Engineer: A loop phenylalanine stands out in this site on 2-amino-4-hydroxy-6-hydroxymethyldihydropteridine diphosphokinase from an unclassified Prevotella.

The target is: MDIHNIILSLASNCQQQENLAEAQKRLDQVLFDLNYTEIIWTKPYKCSTSENNNHSTDDCTSPLYVNQLLYARTTLTIEELNSTLKQIEQEMGRTPQAKSHGIVPIDLDLMKYDTTRFHLNDWERPYIKTLLL

The starting nanobody is: EVQLVESGGGLVQAGGSLRLSCAASGFTFSILQITWYRQAPGKEREWVAAIRDRGSTAYADSVKGRFTISRDNSKNTVYLQMNSLKPEDTAVYYCNVVDSPSAKGFGSYWGQGTQVTVSS

How do they meet?

Analyst: Every structure and effect on binding here comes from computation, not measurement. Numbering runs sequentially along each chain, without an antibody scheme. In the binder's framework, W47 rests against that phenylalanine, target F32, and I3, while R45 and W110 hydrogen bond to the target's D28 backbone and Q29. CDR1 and CDR2 meet target M1, T75 and E80, and CDR3 lies along the helices carrying Q29 and Q87.

Engineer: The first step edits the binder's CDR3, with P to T at position 101 and F to V at position 106. What happens?

Analyst: P101 starts against target E80 and S83, and F106 against T84 and Q87. Computed binding goes up, so this becomes the reference, the design that subsequent edits build on. T101 has no lasting contact, but V106 touches target Q87 and makes a backbone hydrogen bond to E91. Binder V98 gains target V30, while W110 loses its packing against Q29. The loop may settle better, though neither edit can be credited alone.

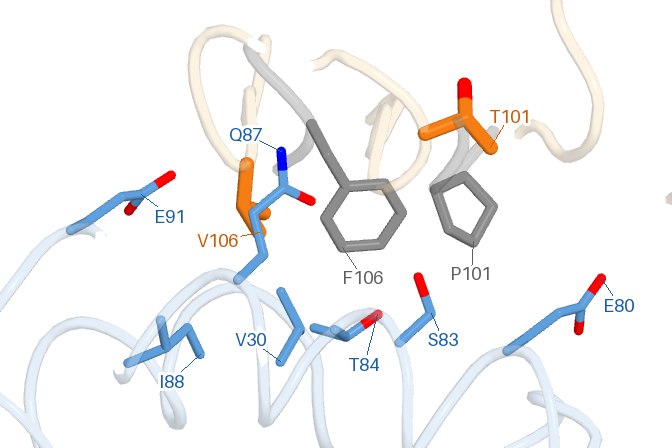
F to V at position 106 and P to T at position 101 near target E80, Q87 and E91, with old side chains gray, new ones orange and target residues blue. These views use one predicted model apiece and draw its polar contacts as dashes; only those that persist from model to model count as bonds in the text.

Engineer: What about G to R at position 107 with S to A at position 108?

Analyst: In CDR3, G107 has no regular partner, and S108 hydrogen bonds to target Q29. Computed binding holds level, and the reference stays. R107 forms a salt bridge with target E91 and A108 still touches Q29, but binder V106 loses its E91 bond. Gains and losses may cancel.

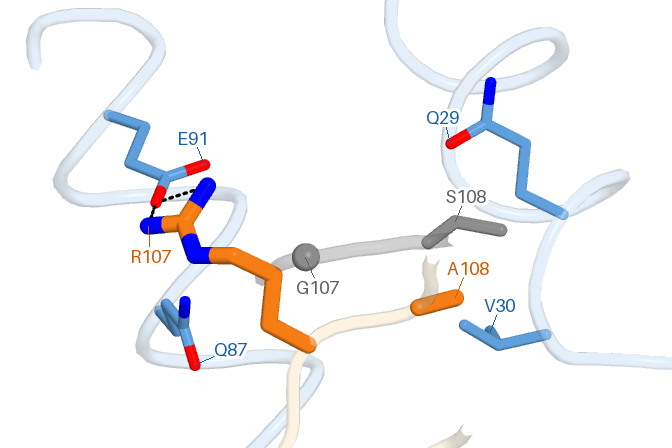
S to A at position 108 and G to R at position 107, with target Q29 and E91.

Engineer: And G to R at position 107 with A to S at position 103?

Analyst: Neither original CDR3 residue holds the target steadily. The pair performs about like the reference in silico and is set aside. Neither new residue finds a partner, so the arginine's salt bridge seems to depend on context.

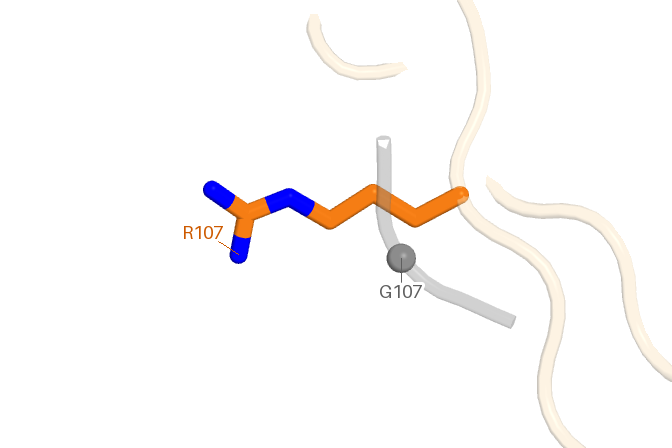
G to R at position 107, with no target residue near enough to draw.

Engineer: How about L to Y at position 32 and A to N at position 58?

Analyst: L32 in CDR1 grazes target E80, and A58 in CDR2 sits against M1 and I3. This step is expected to hurt badly. No reliable binding arrangement emerges; either larger side chain could be crowding its surroundings.

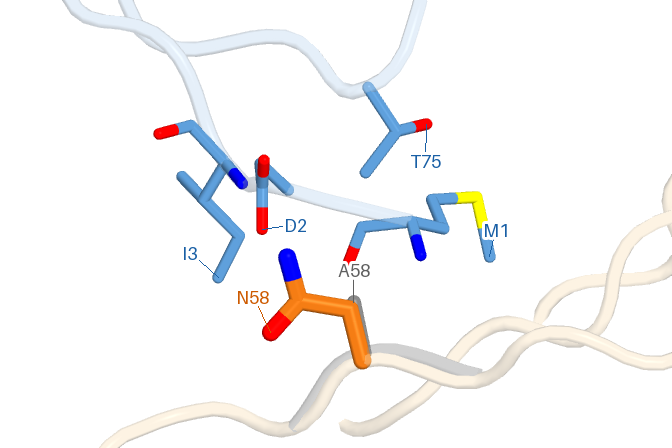
A to N at position 58, overlaid on the reference pose beside target M1 and I3.

Engineer: What follows from I to Y at position 51 and Y to I at position 59?

Analyst: These CDR2 residues only brush target M1 and I3, respectively. Computed binding goes down sharply, and the binder cannot be placed with confidence. Such light contacts don't explain that, though the residues may support CDR2's shape.

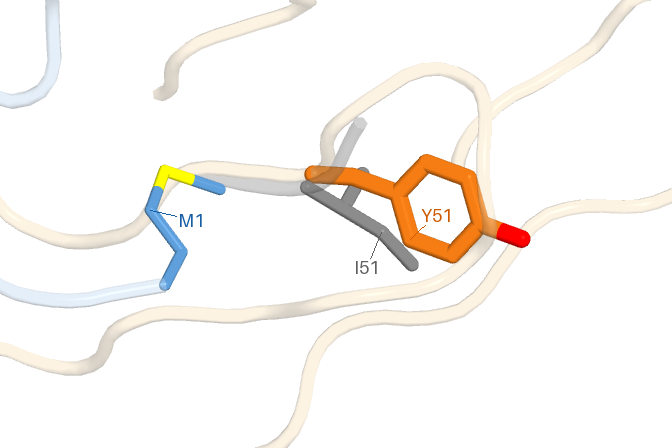
I to Y at position 51, near target M1.

Engineer: What does A to D at position 50 do alone?

Analyst: A50, in CDR2, lies just within reach of target M1. The variant is predicted to bind far more weakly, with no trustworthy pose. A carboxylate probably pays heavily for shedding water so near a nonpolar methionine.

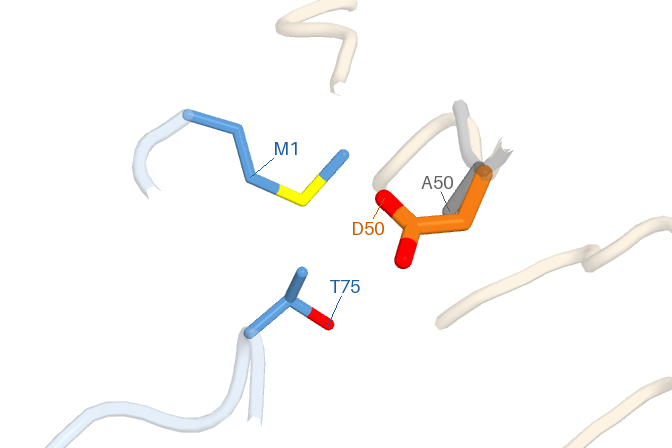
A to D at position 50, overlaid on the reference pose with target M1 and T75.

Engineer: And Q to E at position 33?

Analyst: Q33 in CDR1 hydrogen bonds to target T75. Computed binding is essentially unchanged, so the glutamine stays. E33 keeps the bond, presumably because it has similar reach and can also accept a hydrogen bond from threonine.

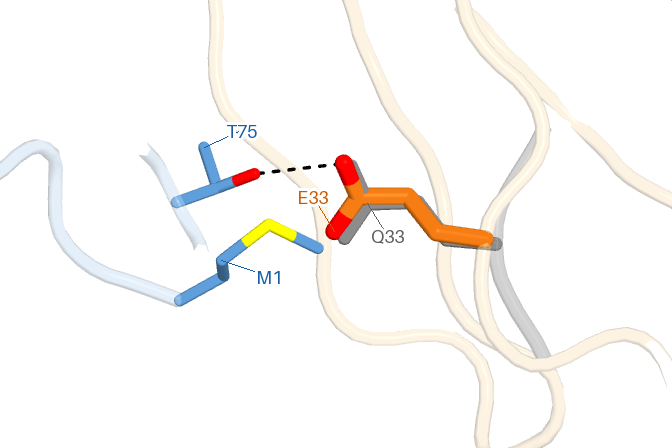
Q to E at position 33, beside target M1 and T75.

Engineer: Suppose it's Q to T at position 33, plus A to E at position 58?

Analyst: Those replace the partners of target T75 and of M1 and I3. The pair greatly underperforms in silico, leaving the pose uncertain. Threonine may fall short of T75, or glutamate may suit the nonpolar patch poorly; this step can't separate the two.

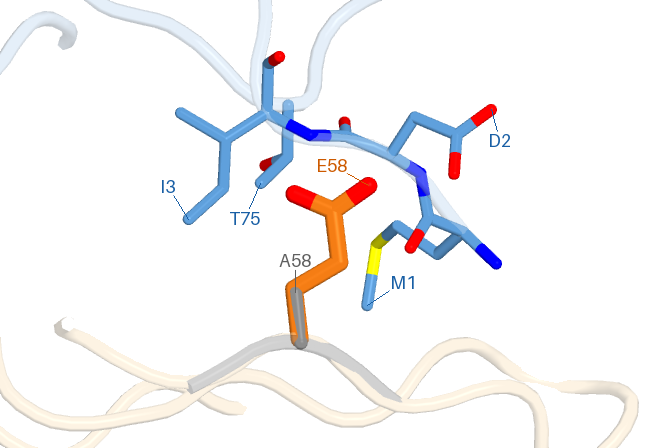
A to E at position 58, overlaid on the reference pose near target M1, D2 and I3.

Engineer: What of Q to Y at position 33 with Y to A at position 59?

Analyst: Q33 has its bond to target T75, and Y59 skims I3. Predicted binding is much weaker, and no dependable complex forms. A ring might not fit at 33, or CDR2 might miss Y59, which both poorly faring edits at 59 remove.

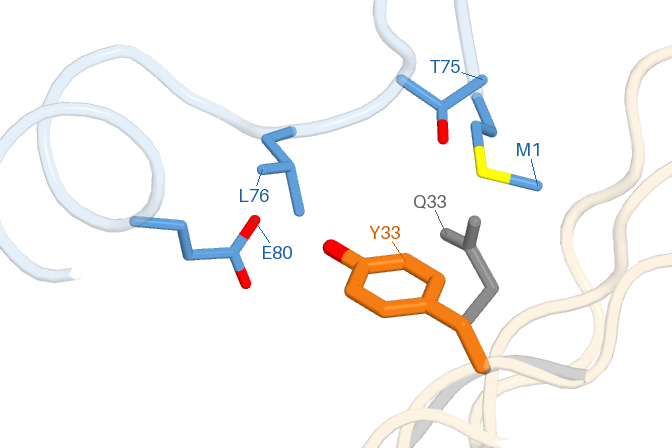
Q to Y at position 33, overlaid on the reference pose near target T75, L76 and E80.

Engineer: How does V to L at position 98 fare?

Analyst: V98 in CDR3 rests on target V30. The edit is expected to help and joins the reference. L98 itself only grazes target Q29, V30 and L76. However, binder V106 trades its Q87 and E91 contacts for packing against L76 and a backbone bond to T84, and W110 nestles against Q29 again. The benefit is probably indirect, through a reseated loop.

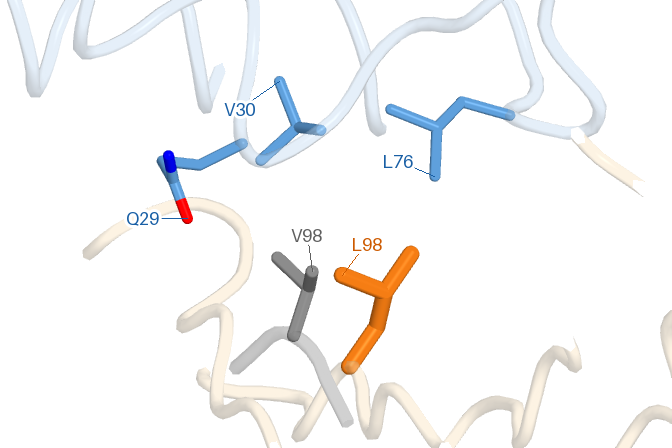
V to L at position 98, among target Q29, V30 and L76.

Engineer: Now take L to S at position 32 and R to L at position 52.

Analyst: L32 lightly touches target L76 and E80. R52 in CDR2 lies against M1, hydrogen bonds to the T75 backbone and forms a salt bridge with E80. Computed binding goes down steeply. The binder adopts another pose, with L52 against target W41 and L64, and S32 unengaged. Leucine cannot supply arginine's polar bonds, a plausible cause, though the serine may contribute.

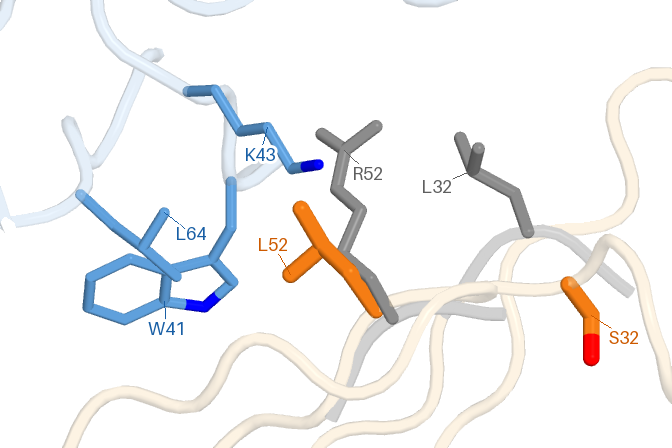
R to L at position 52 and L to S at position 32, with the old binder overlaid on the new pose near target W41 and L64.

Engineer: What about S to F at position 108?

Analyst: S108 touches target Q29 and hydrogen bonds to its backbone. The variant underperforms in silico by a wide margin. F108 reaches target V30 and L76, while binder V106 loses both L76 and its T84 bond. The ring seems to displace a useful neighbor, so added hydrophobic contact needn't pay.

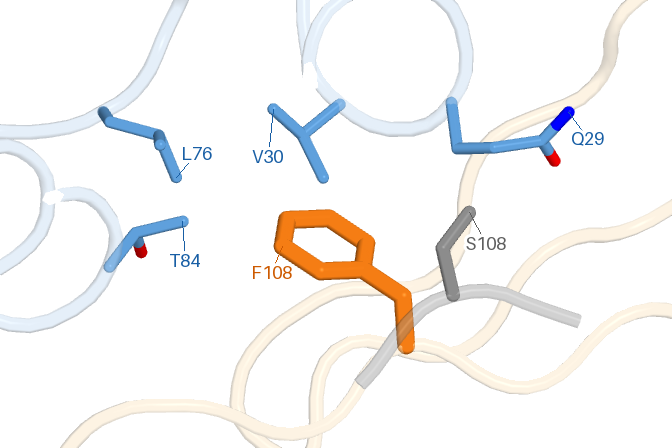
S to F at position 108, with target Q29, V30, L76 and T84.

Engineer: And A to V at position 58 with G to E at position 105?

Analyst: A58 meets target M1 and I3, while G105 in CDR3 brushes S83 and T84. This design is predicted to bind more weakly. V58 contacts target D2, I3 and T75, and E105 touches Q87 but sits near the negative E91. Despite new packing around target F32, binder R45 loses its D28 bond and V106 loses L76. Bulk, repulsion or both could be responsible.

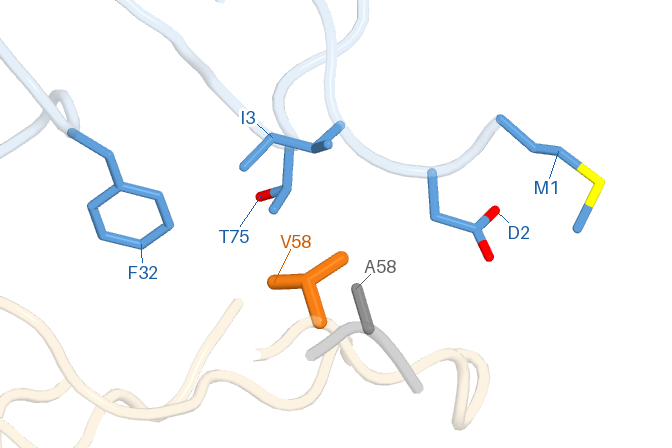
A to V at position 58, near target M1, D2, I3 and T75.

Engineer: What comes of K to G at position 104 and S to A at position 108?

Analyst: K104 in CDR3 skims target S83 and Q87, and S108 bonds to the Q29 backbone. The pair outperforms the reference in silico, and both edits carry forward. G104 grazes target E80 and S83, A108 retains Q29 without the bond, and binder T101 gains Q87. Glycine may let the loop turn more easily, but its share isn't isolated.

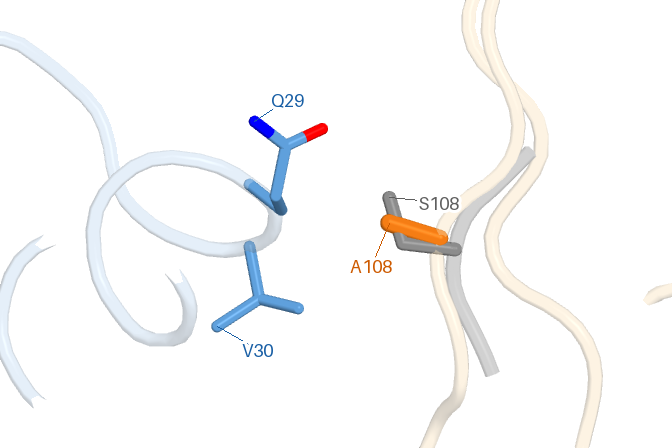
S to A at position 108, beside target Q29 and V30.

Engineer: How is A to S at position 103 by itself?

Analyst: A103 makes glancing contact with target S83 and Q87. Computed binding hardly moves, and the reference stands. S103 only brushes Q87, so its hydroxyl apparently adds little.

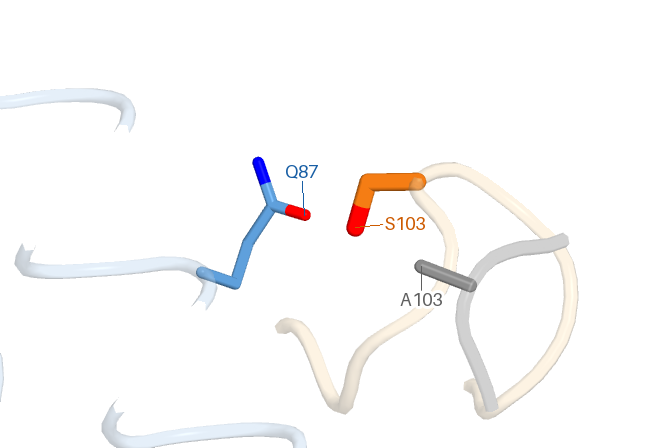
A to S at position 103 near target Q87, with the old binder overlaid on the new pose.

Engineer: And S to P at position 100?

Analyst: S100 in CDR3 has no persistent target contact. The edit is expected to hurt. P100 has none either, so contacts don't explain it; proline may restrict the loop's backbone unfavorably.

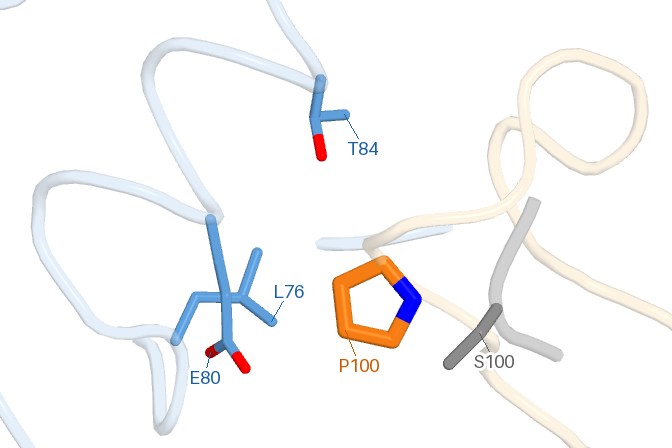
S to P at position 100 near target L76, E80 and T84, with the old binder overlaid on the new pose.

Engineer: What about R to N at position 52 with G to S at position 104?

Analyst: R52 engages target M1, T75 and E80, while G104 grazes E80 and S83. Computed binding goes far down. The pose shifts, with N52 merely resting on T75 and S104 skimming S83, T84 and Q87. Binder Q33 gains contacts, but R45, W47 and S56 lose their holds on D28, I3 and M1. Losing arginine is again a likely cause, though again it comes with another edit.

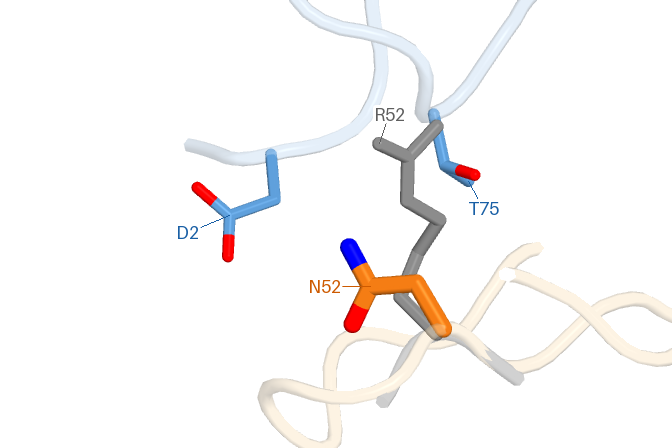
R to N at position 52 near target D2 and T75, with the old binder overlaid on the new pose.

Engineer: And S to P at position 100 together with A to S at position 103?

Analyst: S100 has no steady partner, and A103 brushes target S83 and Q87. The pair roughly matches the reference in silico and isn't kept. P100 remains unengaged, but S103 now hydrogen bonds to Q87, which may offset the proline's cost.

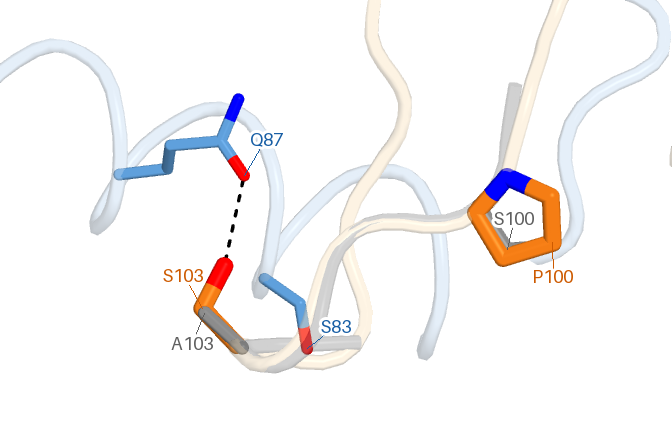
A to S at position 103 and S to P at position 100, with target S83 and Q87.

Engineer: Which design comes out best overall?

Analyst: It is the reference carrying L98, T101, G104, V106 and A108, all in CDR3. It is predicted to bind far more tightly than the start, with a confidently modelled interface.

Its sequence is: EVQLVESGGGLVQAGGSLRLSCAASGFTFSILQITWYRQAPGKEREWVAAIRDRGSTAYADSVKGRFTISRDNSKNTVYLQMNSLKPEDTAVYYCNVLDSTSAGGVGAYWGQGTQVTVSS

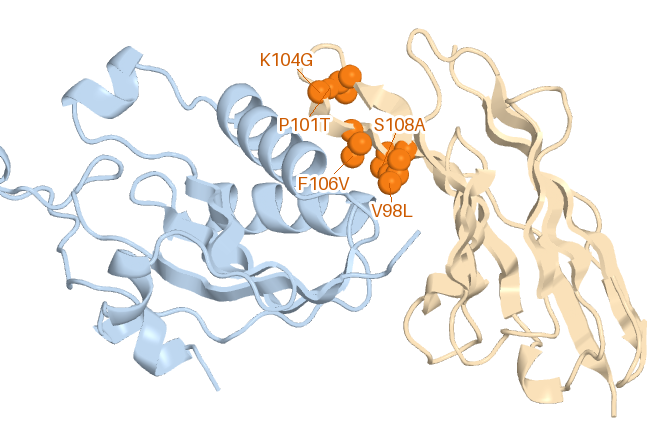
The final complex, with the target pale blue, the binder pale orange and side chains that differ from the start as orange spheres.

Engineer: So what does this target want from a binder?

Analyst: The predictions favor aromatic framework residues, Y37 and W47, around target F32, with R45 bonding to the D28 backbone and W110 to Q29. They favor arginine at binder position 52 to span target M1, T75 and E80, glutamine or glutamate at 33 for T75, and alanines at 50 and 58 beside M1.

In CDR3, they favor aliphatic side chains at 98 and 106 over the target's V30 and L76 patch, with the backbone of 106 bonding to T84 and Q87. The best combination also has threonine at 101 against Q87, glycine at 104 and a small residue at 108.

They argue against aspartate at 50, phenylalanine at 108 and proline alone at 100. Less certainly, since those edits come in pairs, they also discourage replacing R52, enlarging A58, disturbing L32, I51 or Y59, and placing an acidic side chain near target E91.